Student: How does a nanobody grip a site made largely of strands, where acidic side chains sit among valines and a tryptophan? The target is Carboxypeptidase regulatory-like domain-containing protein from an Actinomycetes bacterium, possibly just one domain of it.

Target sequence: MTKLVGRVTVHGGEKVAETAVVELHNSVGDVVDQVQVDADGRYTYHLAPGSWSLNIWDAHGHRGKAEVELAEGDEKSCDIDLKEPEGGH

Starting nanobody: QVQLVESGGGLVQAGGSLRLSCAASGRTSSIAPMGWFRQAPGKEREFVAAIPRRIDITYYADSVKGRFTISRDNAKNTVYLQMNSLKPEDTAVYYCAALTSAGYYANPDEYDYWGQGTQVTVSS

Folding the sequences together gives this model.
């Protein structure tokens, strides 16, 4: 079993992404889980070893992605700074 | 591949209610959120509501907050849109959509699969 933790921010790390949801995908693209960050912008997943992908968004249209590889017994930190919405709306 | 089938549209008087349904079939394990969009004649398709698959958070356009409720039944791969206190401005073709992989729930250009739409007409 592995542990993946991290913090989600906006504006180059200047602010916590208070409403962010961290969406977990397995290696074949299935949506496995989704969690909302806490008040400090932090999230935690307990995972099997392997390749995982994260899709992150907040209620303001900021978005981020990450890919992580976890070995058995790993505890990894993956901090994500969300970028502005695309498409000039 | 994912297929989406909408039902529940129709004609209703202002102040009335309708409930739309959207059943997904095919490779539904990759669907992240499902959402509802609408398009009135001569207008761009606009976001109405979305619901993620695995978390109890719902998203609404400001114009429908407090009047519309999105819900899901994951066992049936179905989402619903309960539309209450309907106004003539709600008249549109309503589309169900599914976002696979990563993307933003309110952007119609990022949704991979769409239903054929169901007409909702609200008379004054």
């Amino acid at each position: 079993m592995t542990k993946l933790v991290g913090r989600v921010t906006v504006h180059g790390g200047e602010k916590v992404a208070e409403t962010a949801v961290v969406e977990l995908h397995n290696s074949v693209g299935d949506v496995v889980d989704q969690v909302q960050v806490d008040a400090d912008g932090r999230y935690t997943y307990h995972l099997a070893p392997g390749s995982w992908s994260l899709n992150i968004w907040d209620a303001h249209g900021h978005r981020g992605k990450a890919e992580v590889e976890l070995a058995e017994g790993d505890e990894k930190s993956c901090d994500i700074d969300l970028k502005e919405p695309e498409g000039g709306h | 591949q994912v297929q989406l089938v909408e039902s529940g549209g129709g004609l209703v008087q202002a102040g009335g209610s309708l409930r739309l349904s959207c059943a997904a079939s095919g490779r539904t394990s990759s669907i992240a959120p499902m959402g509802w969009f609408r398009q009135a004649p001569g207008k761009e398709r606009e976001f109405v509501a979305a619901i993620p698959r695995r978390i109890d958070i719902t998203y609404y356009a400001d114009s429908v907050k407090g009047r519309f409720t999105i819900s899901r039944d994951n066992a049936k791969n179905t989402v619903y849109l309960q539309m209450n206190s309907l106004k003539p401005e709600d008249t549109a073709v309503y589309y169900c959509a599914a976002l696979t992989s990563a993307g933003y729930y309110a952007n119609p250009d990022e949704y991979d699969y769409w239903g054929q739409g169901t007409q909702v007409t609200v008379s004054s």

Tutor: It has to satisfy polar groups while covering greasy ones. Every structure and outcome here is computed, and none is measured. Numbering runs sequentially along each chain, with no antibody scheme. Swaps are always in the binder, and each round is compared with the parent, the best design so far.

Student: Tighter or looser binding after P52Y+R54L+Y105P?

Tutor: Looser, by prediction. In the parent, P52 in CDR2 and Y105 in CDR3 rest against target W57, while binder R54 hydrogen-bonds to the backbone of target V31 and V32. The variant has no reliable placement, so its contacts are unknown.

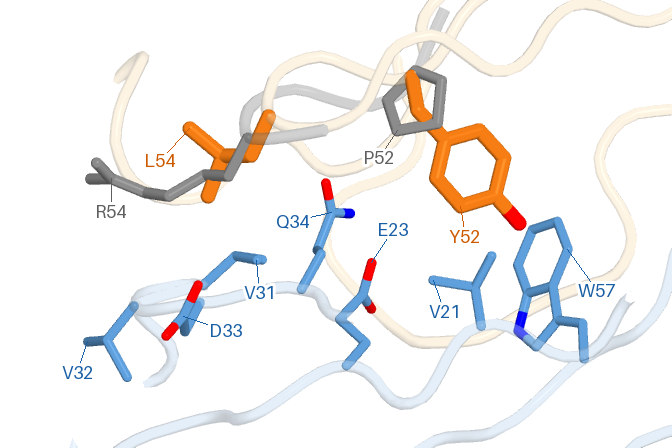
R54L and P52Y near target V31 to Q34 and W57, with old side chains gray, new ones orange and target residues blue. In every panel, a dashed line is a polar contact in that particular model; only those that persist from model to model count as bonds in the text.

Student: Is P52Y+Y105P by itself a gain-of-affinity change?

Tutor: No, it reduces predicted affinity, again without a dependable pose. Changing these two neighbours of target W57 costs something even with binder R54 intact.

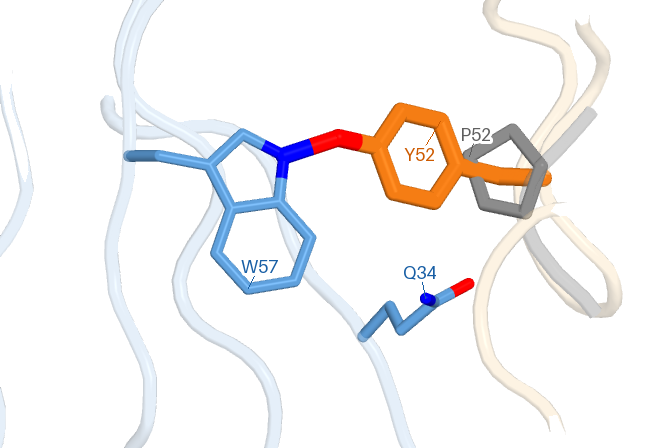
P52Y beside target Q34 and W57.

Student: Is complex formation favoured or disfavoured by R27Y+A102L?

Tutor: Disfavoured in the model. Binder R27 in CDR1 forms a salt bridge with target D30, and binder A102 in CDR3 lies against target N55 and K65. Tyrosine lacks the charge and leucine may crowd its neighbours, but the variant's placement is too uncertain to tell.

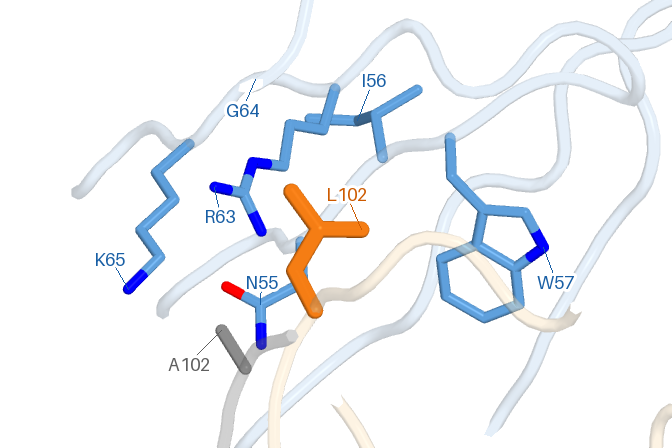
A102L among target N55, W57, R63 and K65.

Student: Judge the A32S+P33L variant: does binding drop?

Tutor: No, predicted binding climbs sharply, and this becomes the parent. In CDR1, A32 only grazes the target and P33 makes no lasting contact. The new serine hydrogen-bonds to target E23 and, through its backbone, to target Q34, while the leucine settles against target W57. A hydroxyl suits a carboxylate and a hydrocarbon suits an indole, so either swap may contribute.

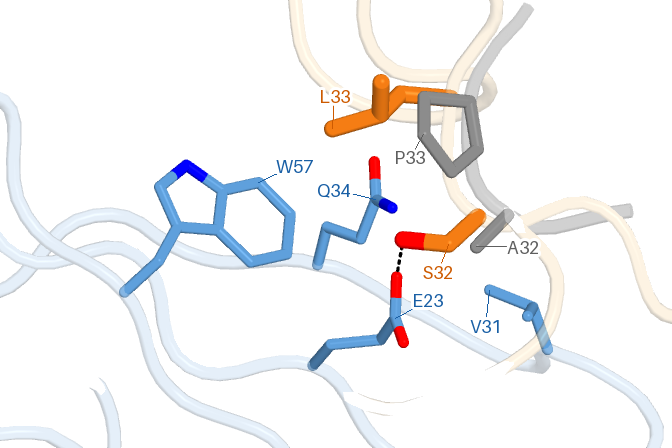
A32S and P33L with target E23, V31, Q34 and W57.

Student: Tighter or looser after S32W+R54L+E110Q?

Tutor: Much looser, as modelled. Binder W32 touches target E23, V31 and W57 but gives up the serine's bond to E23. Binder L54 stays on the strand without arginine's side-chain hydrogen bonds, and Q110 in CDR3 loses the salt bridge to target R63. Binder L33 and Y105 also leave target W57, perhaps displaced by the added bulk.

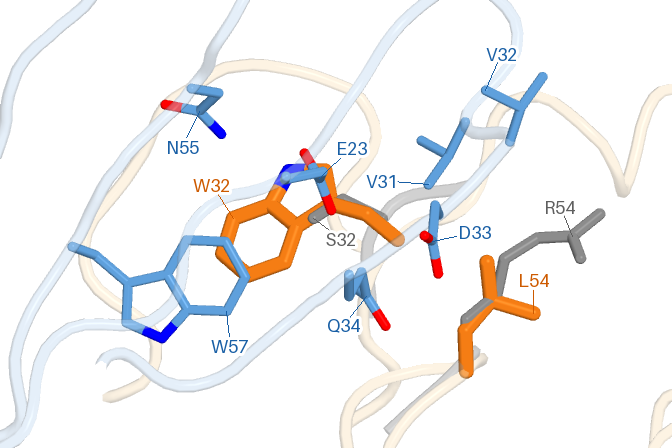
R54L and S32W near target E23, V31 to Q34 and W57.

Student: Does P52Y+R53W+E110D gain affinity?

Tutor: No, predicted affinity falls steeply. Binder Y52 reaches target V21 and Q34 and hydrogen-bonds to W57, but binder L33 and Y59 lose that tryptophan. Binder positions 53 and 55 lose their backbone bonds to target Q34. Binder D110 keeps its charge yet misses target R63, plausibly because it is shorter.

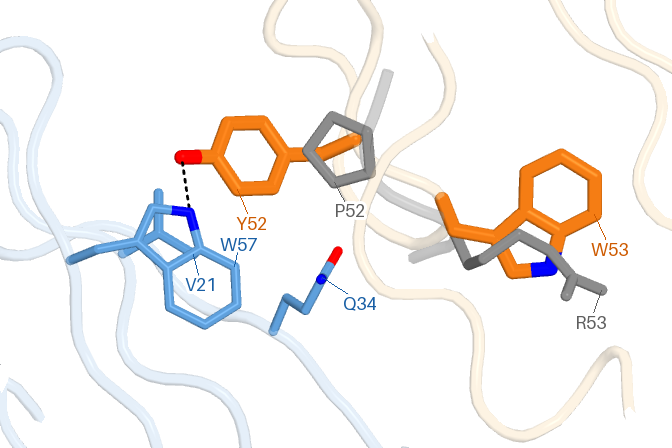
P52Y and R53W with target V21, Q34 and W57.

Student: On the current parent, is complex formation favoured by P52Y+Y105P?

Tutor: Strongly disfavoured, by prediction. Binder Y52 again touches more than proline does, but P105 abandons the tyrosine's contacts with target W57 and A59. Binder L33 also leaves that tryptophan, and binder R53 and I55 lose backbone bonds to target Q34. The added contacts seem a poor exchange.

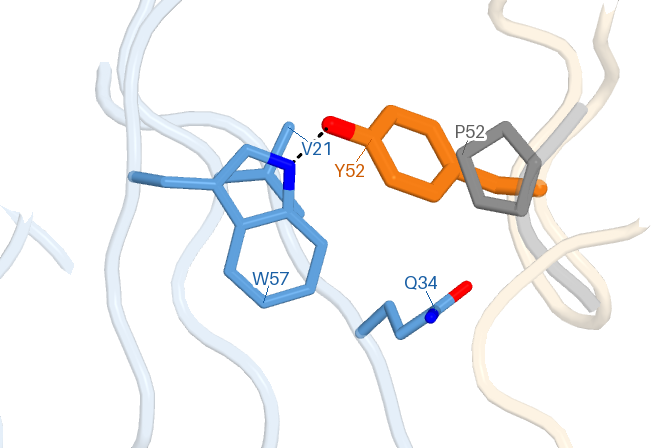
P52Y beside target V21, Q34 and W57.

Student: Judge L33P+Y59W: does binding drop?

Tutor: Yes, computed binding drops a long way. Proline removes the leucine's contact with target W57, and binder W59 in CDR2 leans on that ring without the tyrosine's hydrogen bond. Binder S32 also loses its backbone bond to target Q34, suggesting that position 33 helps set the shape of CDR1.

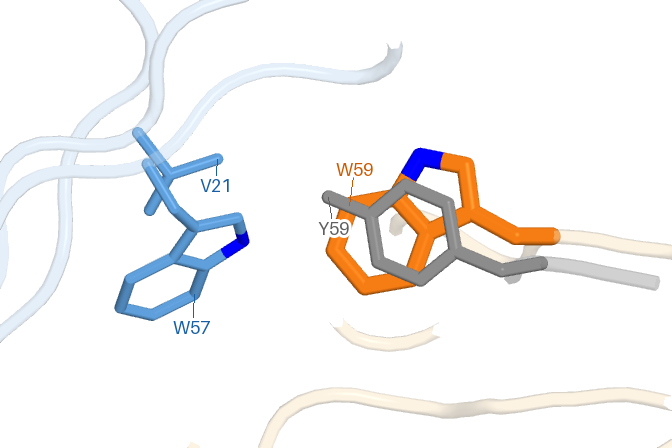
Y59W beside target V21 and W57.

Student: Tighter or looser with P52W+Y105P?

Tutor: Far looser in the prediction. Binder W52 covers target V21, Q34 and W57, while binder L33, Y59 and position 105 all lose their hold on that tryptophan. As with tyrosine, a large ring at binder position 52 may displace its neighbours, though Y105P could explain much of the loss.

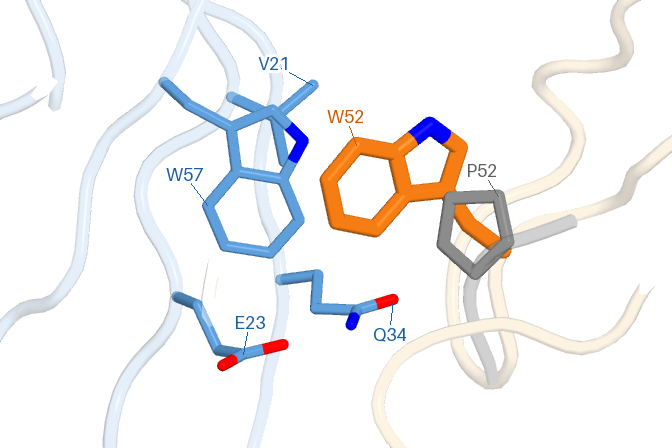
P52W among target V21, E23, Q34 and W57.

Student: Is S30D+S32D+R54Y a gain-of-affinity combination?

Tutor: No, expected affinity is greatly reduced, and no trustworthy pose emerges. In the parent, S30 sits near target D30, S32 bonds to target E23, and R54 lies along target D33. Adding two negative charges and removing a positive one beside those acids probably causes repulsion.

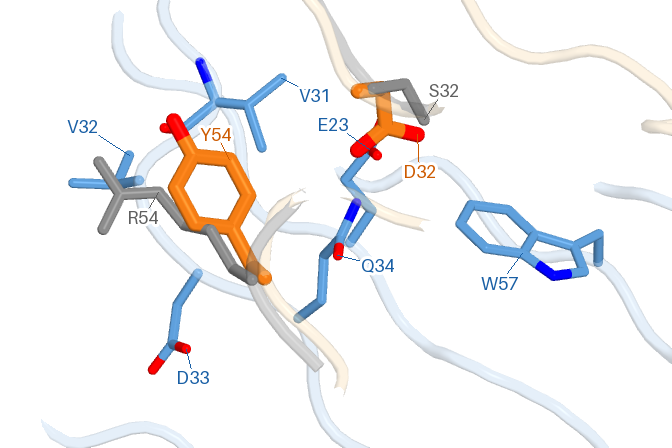
R54Y and S32D laid onto the parent's pose, near target E23 and V31 to Q34.

Student: Is complex formation favoured or disfavoured by I55R+Y104I?

Tutor: Heavily disfavoured, the model says. Binder I55 lies along target Q34 to Q36, while Y104 in CDR3 bonds to the backbone of target A59 and touches H60 and G61 in that loop. Isoleucine cannot supply that bond, and arginine may fit the strand poorly, but there is no credible pose to check.

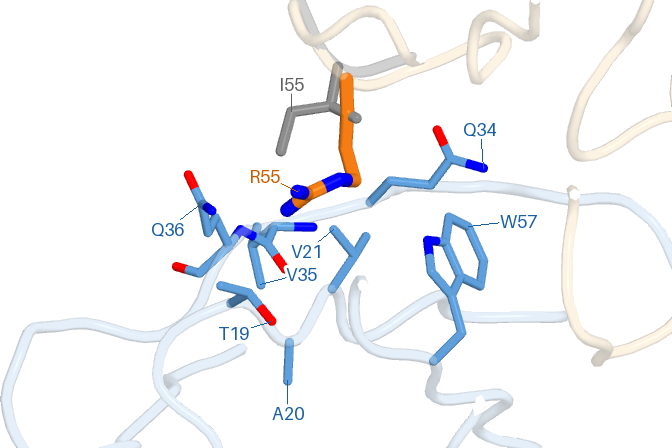
I55R laid onto the parent's pose, near target V21 and Q34 to Q36.

Student: Judge R54Y+I57N+E110Y: does binding drop?

Tutor: Yes, predicted binding plunges, and the placement is unresolved. The swaps remove the arginine that bonds to the target backbone, the isoleucine against target Q36 and the glutamate paired with target R63. Their costs cannot be separated.

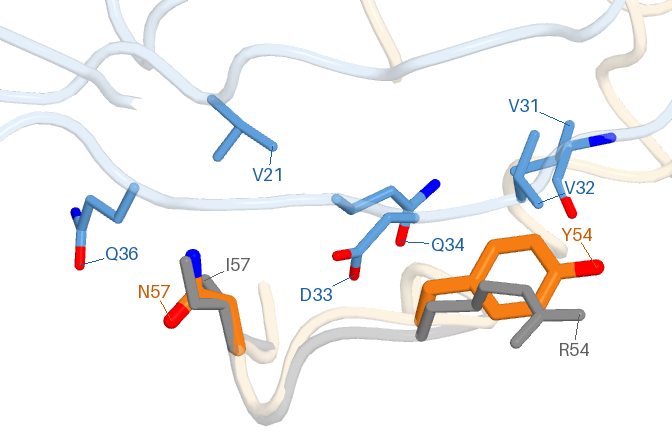
R54Y and I57N laid onto the parent's pose, near target V31 to Q34 and Q36.

Student: Tighter or looser after L33I+P52Y?

Tutor: Looser, as computed. Binder I33 keeps leucine's contact with target W57, and binder Y52 adds a hydrogen bond to it. However, binder Y59 and Y105 lose that ring, and binder I55 loses its backbone bond to target Q34. Once more, an aromatic at 52 comes with losses nearby.

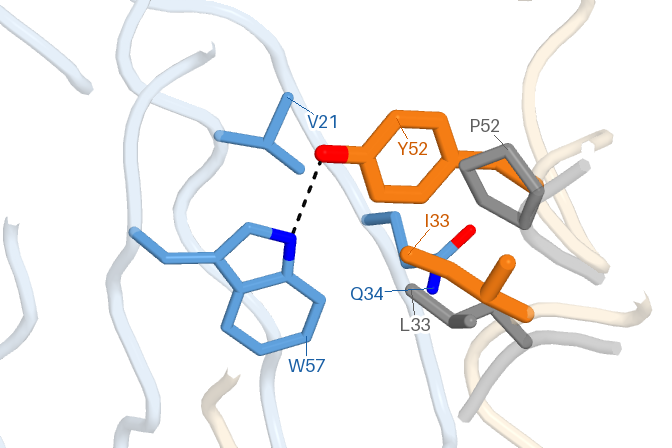
P52Y and L33I with target V21, Q34 and W57.

Student: Does R54L+I55S+P108S gain affinity?

Tutor: Yes, predicted affinity improves, and this becomes the parent. Binder L54 lies along target V31 to Q34 and keeps the backbone bond to Q34. The old arginine's side-chain bonds go, but binder R53 now bonds to the backbone of target V31. Binder S55 touches only target Q34, binder I57 leaves target Q36, and position 108 in CDR3 has no stable contact before or after.

Student: Why would that help?

Tutor: Leucine may suit the valines while its neighbour takes over the polar work. The contacts don't fully explain the gain, and no swap is isolated. R54L also appears in two losing variants, so its company matters.

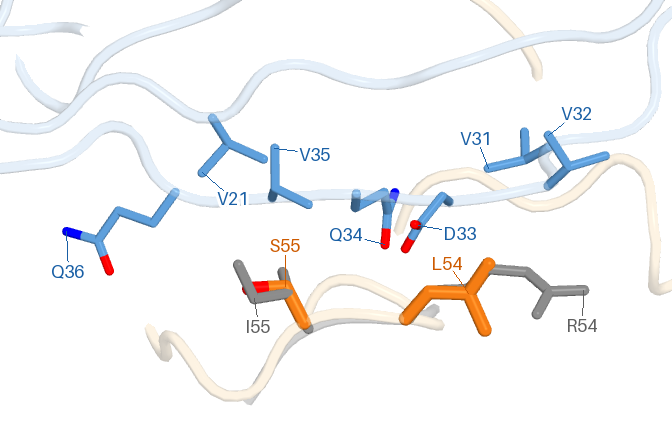
R54L and I55S along target V31 to Q36.

Student: Is complex formation favoured or disfavoured by S29M+R53N?

Tutor: Strongly disfavoured in the model, with no settled pose. Binder S29 hydrogen-bonds to target D30 and pairs backbone to backbone with target V31. Methionine has no hydroxyl, and asparagine is probably too short to reach that valine's backbone as binder R53 does.

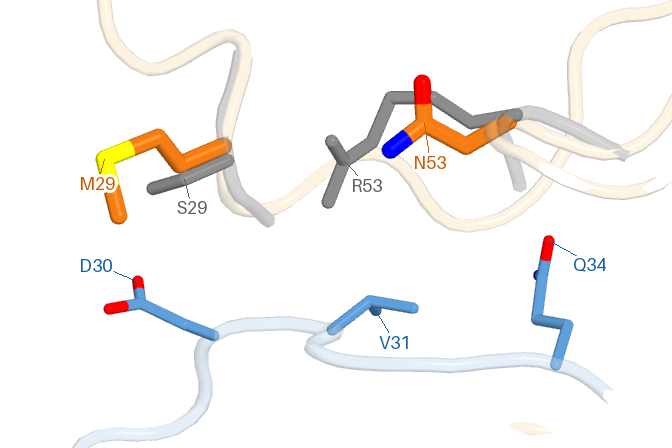
S29M and R53N laid onto the parent's pose, near target D30, V31 and Q34.

Student: Judge L33F+Y59I+S101I: does binding drop?

Tutor: Yes, a large drop is predicted. Binder F33 still meets target W57, but binder I59 cannot replace the tyrosine's hydrogen bond to it. Position 101 in CDR3 has no lasting contact either way, yet nearby Y104 loses its bond to target A59. New contacts, including binder I57 against target V21 and Q36, apparently fail to compensate.

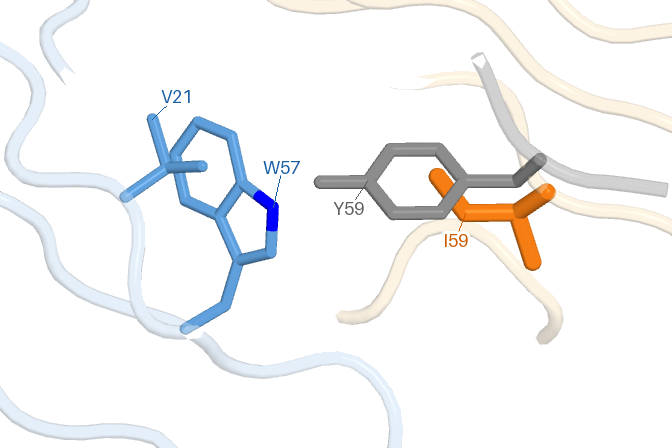
Y59I beside target V21 and W57.

Student: Tighter or looser after S32F+Y104H?

Tutor: Much looser by prediction, with no convincing placement. Phenylalanine puts a nonpolar ring where serine bonds to target E23. Histidine can hydrogen-bond, but may fall short of the backbone of target A59, which tyrosine reaches.

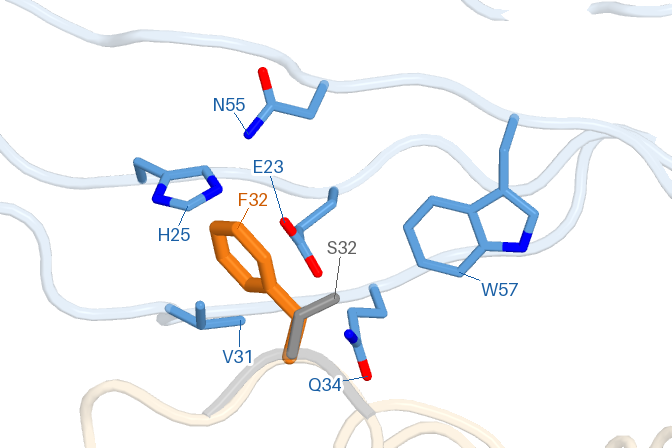
S32F laid onto the parent's pose, near target E23, V31, Q34 and W57.

Student: Is S101G+Y105K a gain-of-affinity pair?

Tutor: No, it lowers expected affinity. Binder Y105 rests on target W57 and A59 and bonds to the latter's backbone, whereas lysine finds no stable partner. Binder L33 slips off the tryptophan too. Glycine, like serine, makes no lasting contact, though it may loosen CDR3.

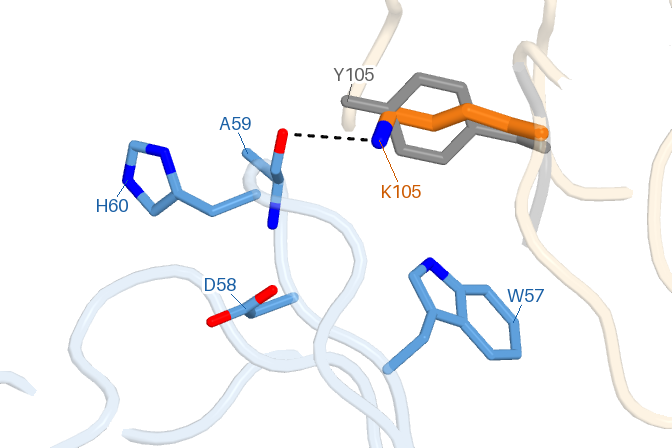
Y105K beside target W57 to H60.

Student: Is complex formation favoured or disfavoured by L54N+Y59K?

Tutor: Greatly disfavoured in the prediction, and the binder sits differently. Binder N54 moves from target V31 to Q34 over to target D30. Binder K59 trades the bond to target W57 for a salt bridge with target D33 and a bond to the backbone of target Q34. Attractive pairs can evidently belong to a poorer overall fit.

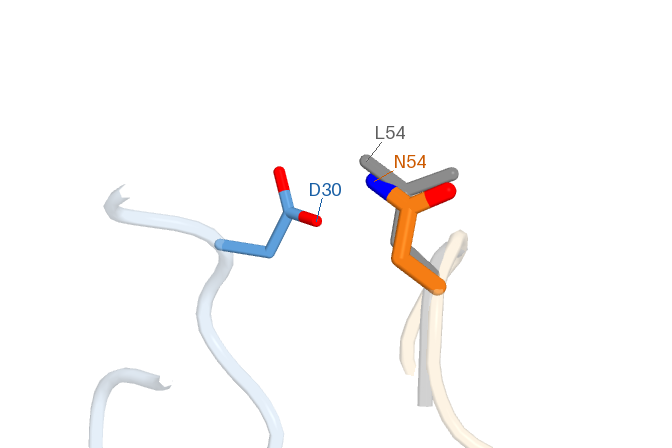
L54N near target D30, with the old binder laid onto the new pose.

Student: Which design is best overall?

Tutor: The one carrying A32S+P33L+R54L+I55S+P108S. It is predicted to bind far better than the start, with a confidently modelled interface.

Final sequence: QVQLVESGGGLVQAGGSLRLSCAASGRTSSISLMGWFRQAPGKEREFVAAIPRLSDITYYADSVKGRFTISRDNAKNTVYLQMNSLKPEDTAVYYCAALTSAGYYANSDEYDYWGQGTQVTVSS

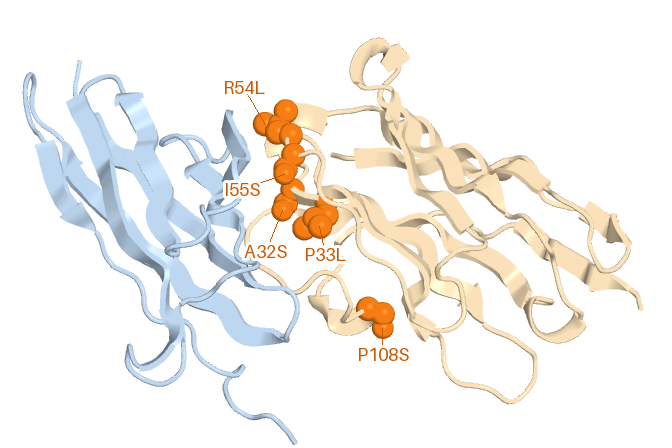
The whole final complex, with the target pale blue, the binder pale orange and side chains that differ from the start as orange spheres.

Student: So what does this target want from a binder?

Tutor: The predictions favour surrounding target W57 with an aliphatic side chain at binder position 33, a hydrogen-bonding tyrosine at 59 and another tyrosine at 105. They favour a small hydroxyl at binder 32 for target E23, and backbone bonds from binder 32, 53 and 54 to target Q34. Along that strand, the best combination is binder R53, L54 and S55. Around the edges, binder R27 and S29 meet target D30, binder Y104 bonds to target A59, and binder E110 pairs with target R63.

Because the swaps come in groups, the warnings are inferences. In the binder, the predictions argue against large rings at 32 or 52, proline at 33 or 105, and added acids facing the target's own. They also discourage giving up the tyrosines at 59, 104 and 105, or shortening or neutralising E110. Above all, avoid bulk that adds contacts while stripping partners from target W57 and backbone bonds from target Q34.